# Nanobody mutations against a DUF2190 family protein

The target was a DUF2190 family protein from unclassified Ottowia.

Target sequence: MSALIPTVAHRGARNAATIELLDDGPGQAAIHLYESAGGALLAVRKLKKPCGILNAAGQIALQQADEDDLIAAGGDAAHGELVSASGVSVGEGSVTDGAGSGVFKLVSGTTLIAGGVLRLVEPALLG

Starting nanobody, numbered sequentially along the chain: QVQLVESGGGLVQAGGTLKLSCAASGSTFIFAREAWYRQAPGKQRELVASISSAGGTYYADSVKGRFTISKDNAENTLYLRMNSLKPEDTAVYYCKADTVIDGKPGEYWGQGTQVTVSS

Computed backbone of the complex, before any changes:
């Protein structure tokens, strides 16, 4: 059984809808970082509004907020969740440092220290 | 002020069933994630199951296929249905709610309810 192979235009249309979903609400979209897929919430990385722009390949390039985010609890982050401006979970994926293959890649590695700075490696691409 | 209150624990024979409840009061905002943890005597507290605001669920390997987490949003109550209970499931079970307020993560815990599974 073959899967449908989307064109760049189709990928862009889906990803534009994803951006609209993420930005829909009074707040900002964010990435919630967890110890594991079902584990404790460690940190939040806020995104701008709009939370992303489409690149030439139709992918979302996430736009990280300028302000630093507070790491509330130290720990090892392994799982991330993309959350809309209204607090709704949109998608999830693995977390690694910049050398890894995670969906979300952290500049300073995955061991989070309370009060430290949290940033994704750019470009942070989805889709 | 959020309060989480667990109920439904007790003594049950191996192979039995229990349903735990966690009633949340004092808040109208959506939790980022809700979860059940447990702590057996002499052991670290461990995650049992969690549910996201979108209804996605996660289970520890030791309970998959036997336990079911669910949420009743109208009653603001989190549940854990535990089937095929084993002596190894004996622990205090805690309800947890994760919050994000103004971009800051936070958490609330219940006081716990004892589950004892006899052989």
């Amino acid at each position: 059984m073959s899967a449908l192979i989307p064109t760049v235009a189709h990928r862009g249309a889906r990803n534009a809808a994803t951006i609209e979903l993420l930005d829909d609400g009074p707040g900002q979209a964010a990435i919630h970082l967890y110890e594991s897929a079902g584990g404790a919430l460690l940190a939040v990385r806020k995104l701008k509004k709009p939370c992303g722009i489409l690149n030439a390949a139709g992918q979302i390039a996430l736009q990280q907020a300028d302000e630093d985010d507070l790491i509330a609890a130290g720990g090892d982050a392994a799982h991330g969740e993309l959350v809309s401006a209204s607090g709704v979970s949109v998608g999830e994926g693995s977390v690694t440092d910049g050398a890894g293959s995670g969906v979300f890649k952290l500049v300073s590695g995955t061991t989070l220290i309370a009060g430290g700075v949290l940033r994704l490696v750019e470009p942070a691409l989805l889709g | 002020q959020v309060q989480l209150v667990e109920s439904g624990g007790g003594l049950v024979q191996a192979g039995g069933t229990l349903k735990l409840s966690c009633a949340a009061s004092g808040s109208t905002f959506i939790f980022a994630r809700e979860a059940w943890y447990r702590q057996a005597p002499g052991k670290q507290r461990e995650l049992v199951a969690s549910i996201s605001s979108a209804g996605g669920t996660y289970y520890a390997d030791s309970v998959k296929g036997r336990f079911t987490i669910s949420k009743d949003n109208a009653e603001n109550t989190l549940y854990l249905r535990m089937n095929s209970l084993k002596p190894e499931d004996t622990a205090v079970y805690y309800c947890k709610a994760d919050t994000v307020i103004d971009g800051k993560p936070g958490e609330y815990w219940g006081q716990g309810t004892q589950v004892t599974v006899s052989s």

Every structure and every judgment about binding here was computed, not measured.

## Step 1: F31→I

We begin in the nanobody's CDR1, where F31→I gave a better predicted binder than the start. Neither side chain made steady contact with the target, and binder S50 stopped packing against target G38, so the contacts did not explain the gain. This design became the reference, our best so far.

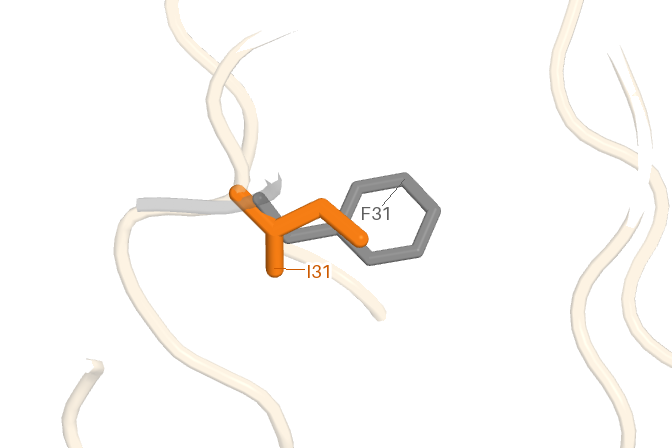
F31→I, with no target residue near enough to draw; close-ups show old side chains in gray, new ones in orange and target residues in blue. These views use one predicted model apiece and draw its polar contacts as dashes; the discussion ignores those that don't recur across predictions.

## Step 2: D98→E and K104→L

Together, these CDR3 mutations ranked far worse than the reference. D98 had packed against target L41 and hydrogen-bonded to its backbone, while K104 had no steady partner. The variant could not be placed reliably on the target. Glutamate's extra methylene may have spoiled the hydrogen bond, but neither mutation was tested alone.

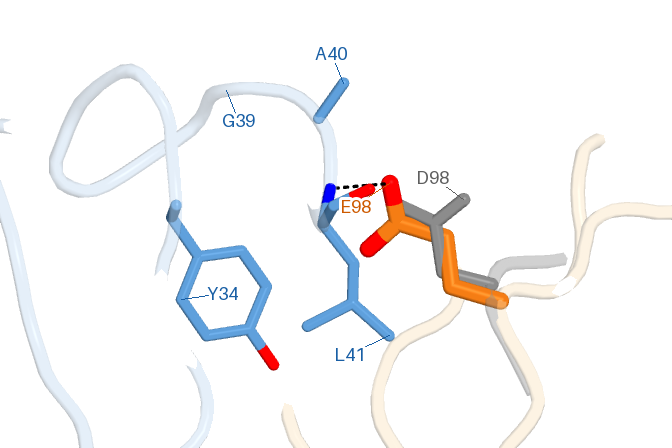
D98→E beside target Y34, G39, A40 and L41.

## Step 3: G103→F

G103→F, also in CDR3, scored about level with the reference. Glycine had only grazed target V44, whereas phenylalanine lay against target Q28, A30, V44 and K46. More contact brought no predicted benefit, so glycine stayed.

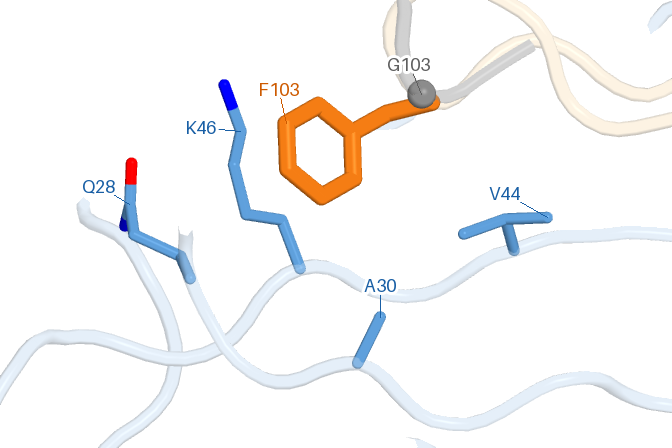
G103→F with target Q28, A30, V44 and K46.

## Step 4: V100→S

Nearby, V100→S made a poorer predicted binder. Valine had rested on target H32 and V44, which serine hardly reached. This patch of the target's strands probably favored a nonpolar side chain large enough to cover it, and we kept valine.

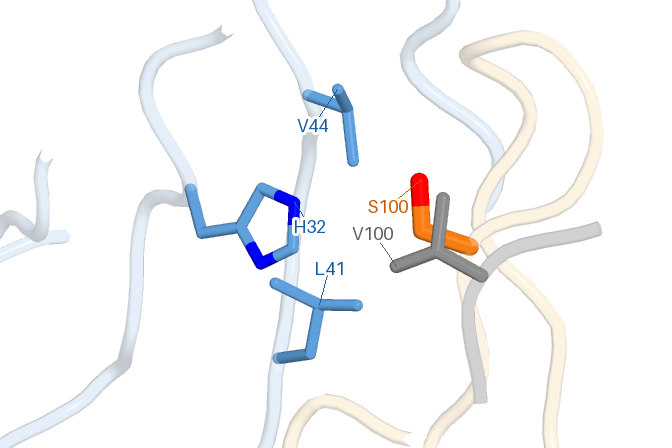
V100→S near target H32, L41 and V44.

## Step 5: S52→N

In CDR2, S52→N ranked worse than the reference. Serine had no steady contact, while asparagine hydrogen-bonded to target E81. Binder S53 also gained hydrogen bonds to the backbone of target G87 and S89, and framework L47 packed against target G38.

However, binder S50 and D98 lost their hydrogen bonds to the backbone of target G38 and L41, and binder P105 came off target V44. Those losses may have outweighed the gains, and the mutation was set aside.

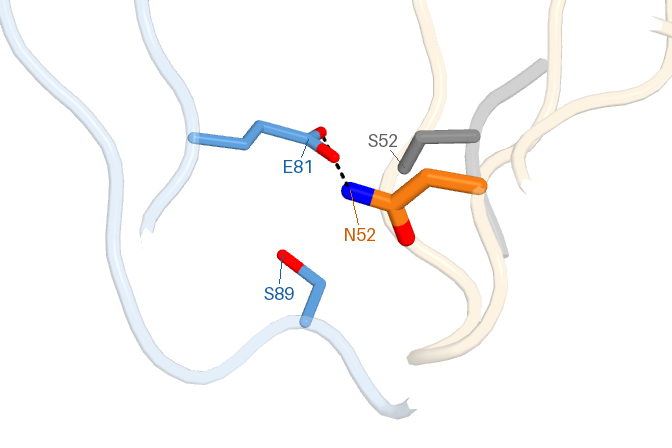
S52→N with target E81 and S89.

## Step 6: S50→R

S50→R, in the same CDR, scored far below the reference. Serine had hydrogen-bonded to the backbone of target G38; with arginine, no dependable binding arrangement emerged. A hydroxyl working so close to the target's backbone probably left little room for a long, charged replacement.

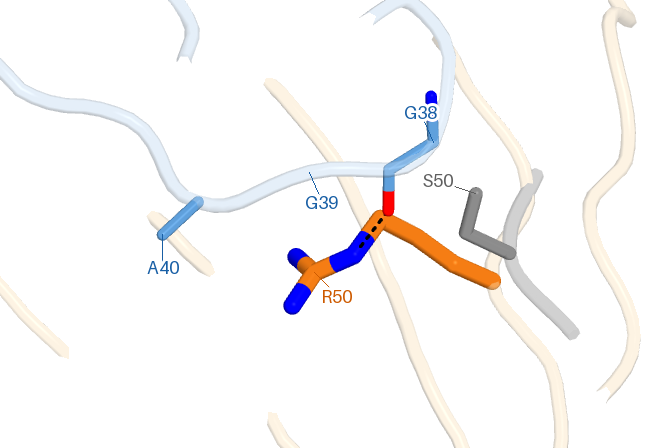
S50→R next to target G38, G39 and A40.

## Step 7: R33→G

Back in CDR1, R33→G produced a far poorer predicted binder. Arginine had packed against target Y34 and G38 and hydrogen-bonded to the backbone of target A37 and G39. Its long stem and guanidinium tip suited a site combining an aromatic ring with exposed loop carbonyls. Glycine offered neither, which likely explains why the modelled complex became uncertain.

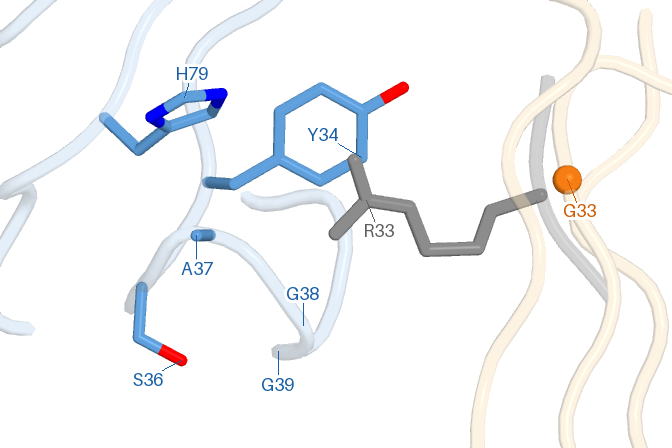
R33→G laid onto the earlier design's pose, with target Y34, S36, A37, G38, G39 and H79.

## Step 8: A32→P and R33→Y

The CDR1 pair A32→P and R33→Y ranked far worse, with no convincing placement on the target. A32 had only brushed target H32, Y34 and L41. Tyrosine probably could not reproduce arginine's hydrogen bonding to the target loop, though proline may also have distorted the binder's backbone.

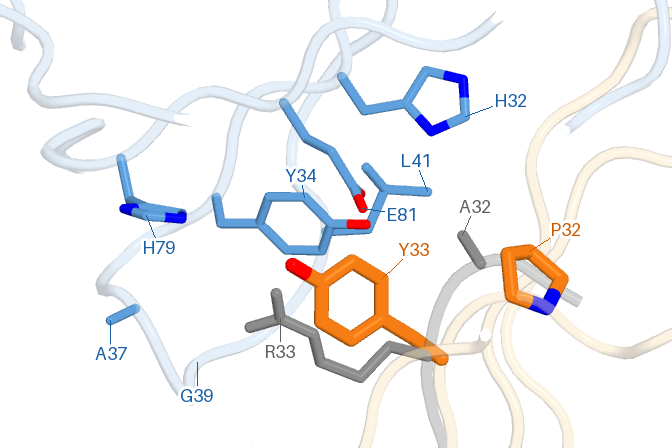
R33→Y and A32→P laid onto the earlier design's pose, with target H32, Y34, A37, G39, L41, H79 and E81.

## Step 9: S53→G and D98→F

Combining S53→G in CDR2 with D98→F in CDR3 scored far below the reference and left the pose unresolved. S53 had lightly touched target E81, G87 and S89. Phenylalanine's ring could not replace aspartate's hydrogen bond to target L41, but this step alone could not divide the blame.

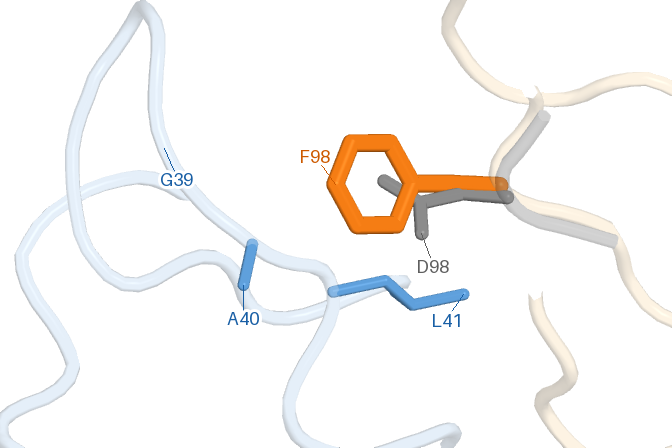
D98→F beside target G39, A40 and L41.

## Step 10: D98→F

On its own, D98→F ranked worse, though less severely than the pair. Phenylalanine packed against target A40 and L41, and binder R33 gained a hydrogen bond to the backbone of target S36. Apparently these did not repay the lost hydrogen bond to target L41. The comparison also suggested that S53→G had deepened the previous drop.

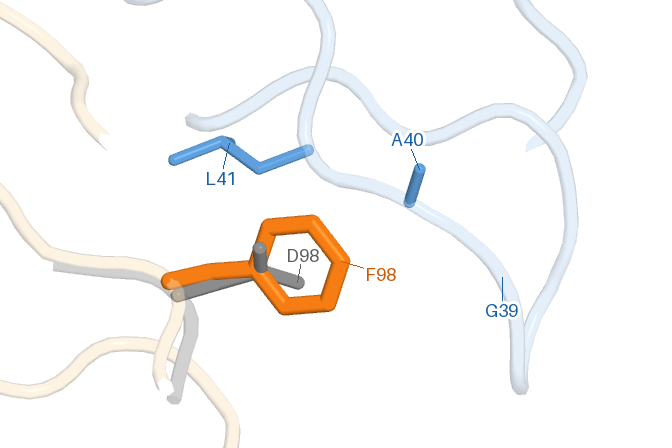
D98→F with target G39, A40 and L41.

## Step 11: G56→T and I101→E

G56→T in CDR2, together with I101→E in CDR3, yielded a better predicted binder. Neither position touched the target steadily before or after, so the contacts offered no explanation, and neither mutation could be credited separately. Both joined I31 in the new reference.

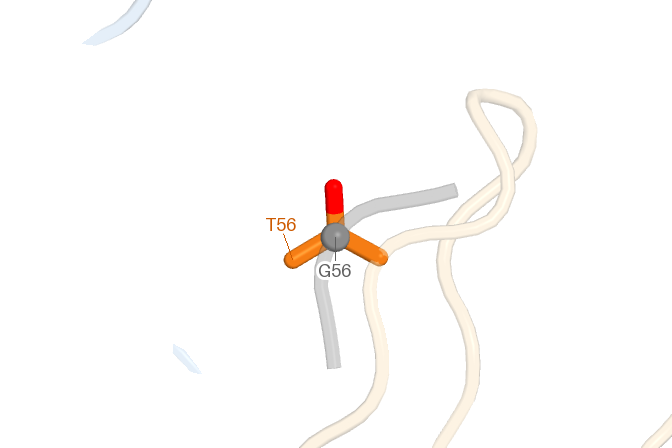
G56→T, with no target residue close enough to draw.

## Step 12: G103→F

On this background, G103→F ranked about the same as the reference. Glycine had skimmed target V44, K46 and D69, and phenylalanine again settled against target Q28, A30, V44 and K46. Meanwhile, binder I30 lost its packing on target G87, and binder P105 on target V44. The ring may simply have traded one contact for another, and it was not kept.

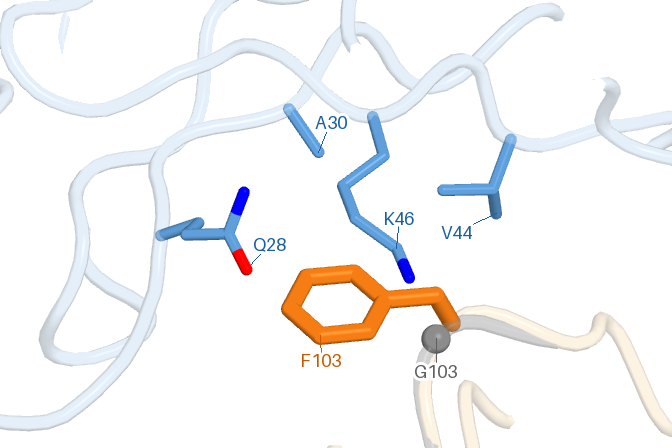
G103→F among target Q28, A30, V44 and K46.

## Step 13: R33→Y and Y58→F

R33→Y with the CDR2 mutation Y58→F gave a far poorer predicted binder, lacking any trustworthy pose. Y58 had packed against target A37 and G38 and hydrogen-bonded to the A37 backbone. Losing its hydroxyl along with the arginine removed hydrogen-bond donors aimed at the same target loop, a plausible shared cause.

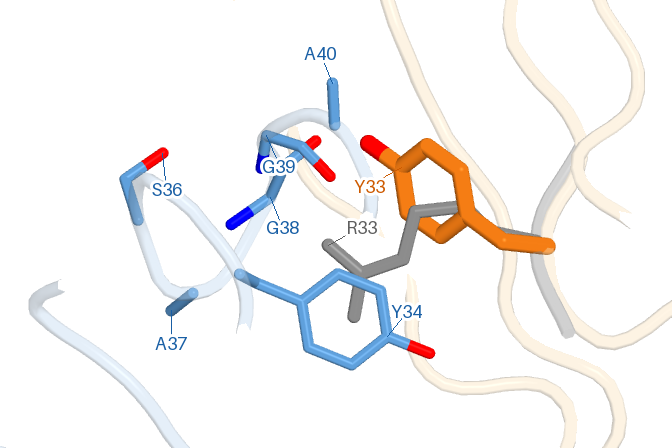
R33→Y laid onto the earlier design's pose, with target Y34, S36, A37, G38, G39 and A40.

## Step 14: S50→D

S50→D ranked far worse, and the binder found no well-defined seat. Unlike serine's hydroxyl, a carboxylate cannot donate a hydrogen bond to a backbone carbonyl such as that of target G38. With both charges now disfavored, the position seemed to need something small and neutral.

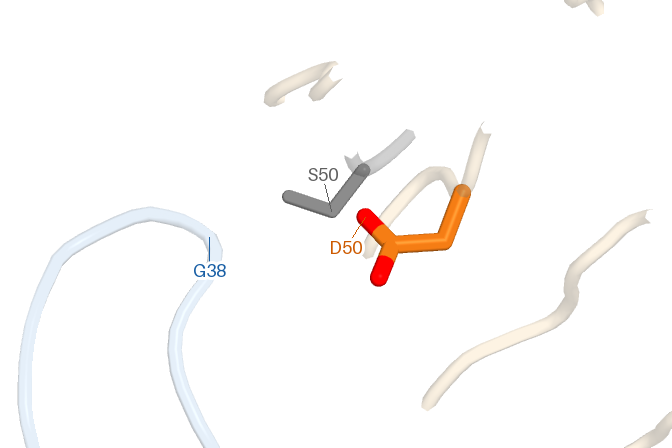
S50→D beside target G38.

## Step 15: A32→T and R33→I

Changing CDR1 by A32→T and R33→I scored far below the reference, again without a reliable complex. A32's contacts had been slight, whereas isoleucine could not supply arginine's hydrogen bonds to target A37 and G39. Threonine's share was unknown, but every variant lacking R33 had fared similarly.

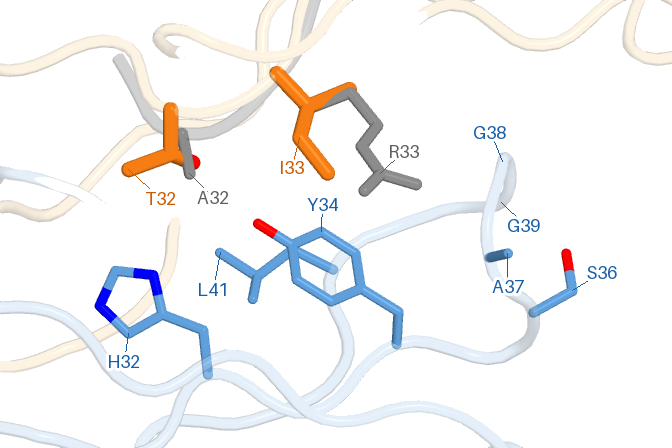
R33→I and A32→T laid onto the earlier design's pose, with target H32, Y34, S36, A37, G38, G39 and L41.

## Step 16: S52→N

Made on the reference carrying T56 and E101, S52→N ranked better. Where serine had no steady partner, asparagine again hydrogen-bonded to target E81. Binder R33 now formed a salt bridge with E81 too, binder L47 packed against target G38, and binder S53 hydrogen-bonded to the backbone of target G87.

Unlike in step 5, binder S50 and D98 kept their hydrogen bonds. Reaching E81 therefore seemed to pay when the existing interface survived. N52 was carried forward into the new reference.

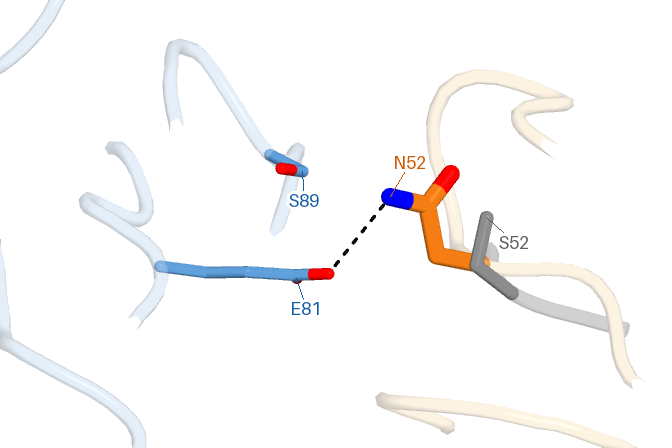
S52→N near target E81 and S89.

## Step 17: I30→V and S53→V

I30→V in CDR1 plus S53→V in CDR2 made a far poorer predicted binder. The shorter V30 lost steady contact with target G87. V53, lacking a hydroxyl, only grazed target G87 and S89, where serine had hydrogen-bonded to the backbone.

Binder R33 also lost its salt bridge and binder A54 its packing on target S89, although binder P105 gained target A72. The grip on this side of the site apparently loosened, through either mutation or both.

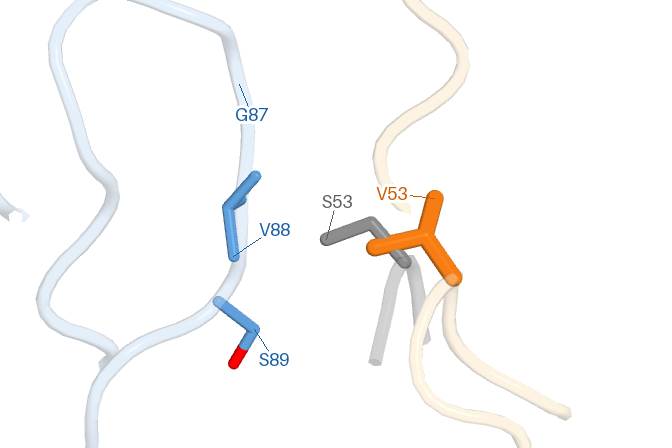
S53→V beside target G87, V88 and S89.

## The final design and what this target wants

The best design came from step 16 and carried F31→I, S52→N, G56→T and I101→E. It ranked far better than the start, and its interface was predicted with confidence.

Final sequence: QVQLVESGGGLVQAGGTLKLSCAASGSTFIIAREAWYRQAPGKQRELVASINSAGTTYYADSVKGRFTISKDNAENTLYLRMNSLKPEDTAVYYCKADTVEDGKPGEYWGQGTQVTVSS

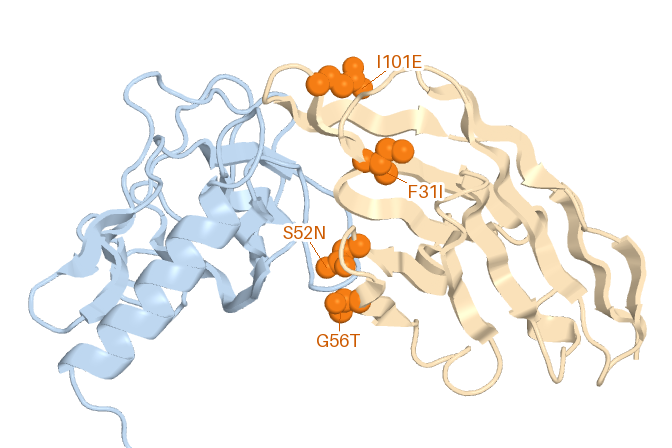
The whole final complex, with the target pale blue, the binder pale orange and side chains that differ from the start as orange spheres.

Above all, the predictions favored side chains that hydrogen-bond to the target's exposed backbone. At target A37 to G39, that meant arginine at binder position 33 and a small, neutral serine at 50, with binder L47 and Y58 packed against target G38. At target L41, it meant aspartate at binder position 98.

On one flank, the favored design covered target L41 to V44 with nonpolar V100 and P105. On the other, binder N52 and R33 engaged target E81, although the asparagine helped in only one background. Binder S53 hydrogen-bonded to the backbone of target G87 and S89, with binder I30 and A54 packed alongside.

The predictions argued against replacing R33, putting a charge at binder position 50, swapping V100 for a small polar residue, or trading backbone hydrogen bonds for hydrophobic contact. An aromatic ring at binder position 103 added contact without predicted benefit.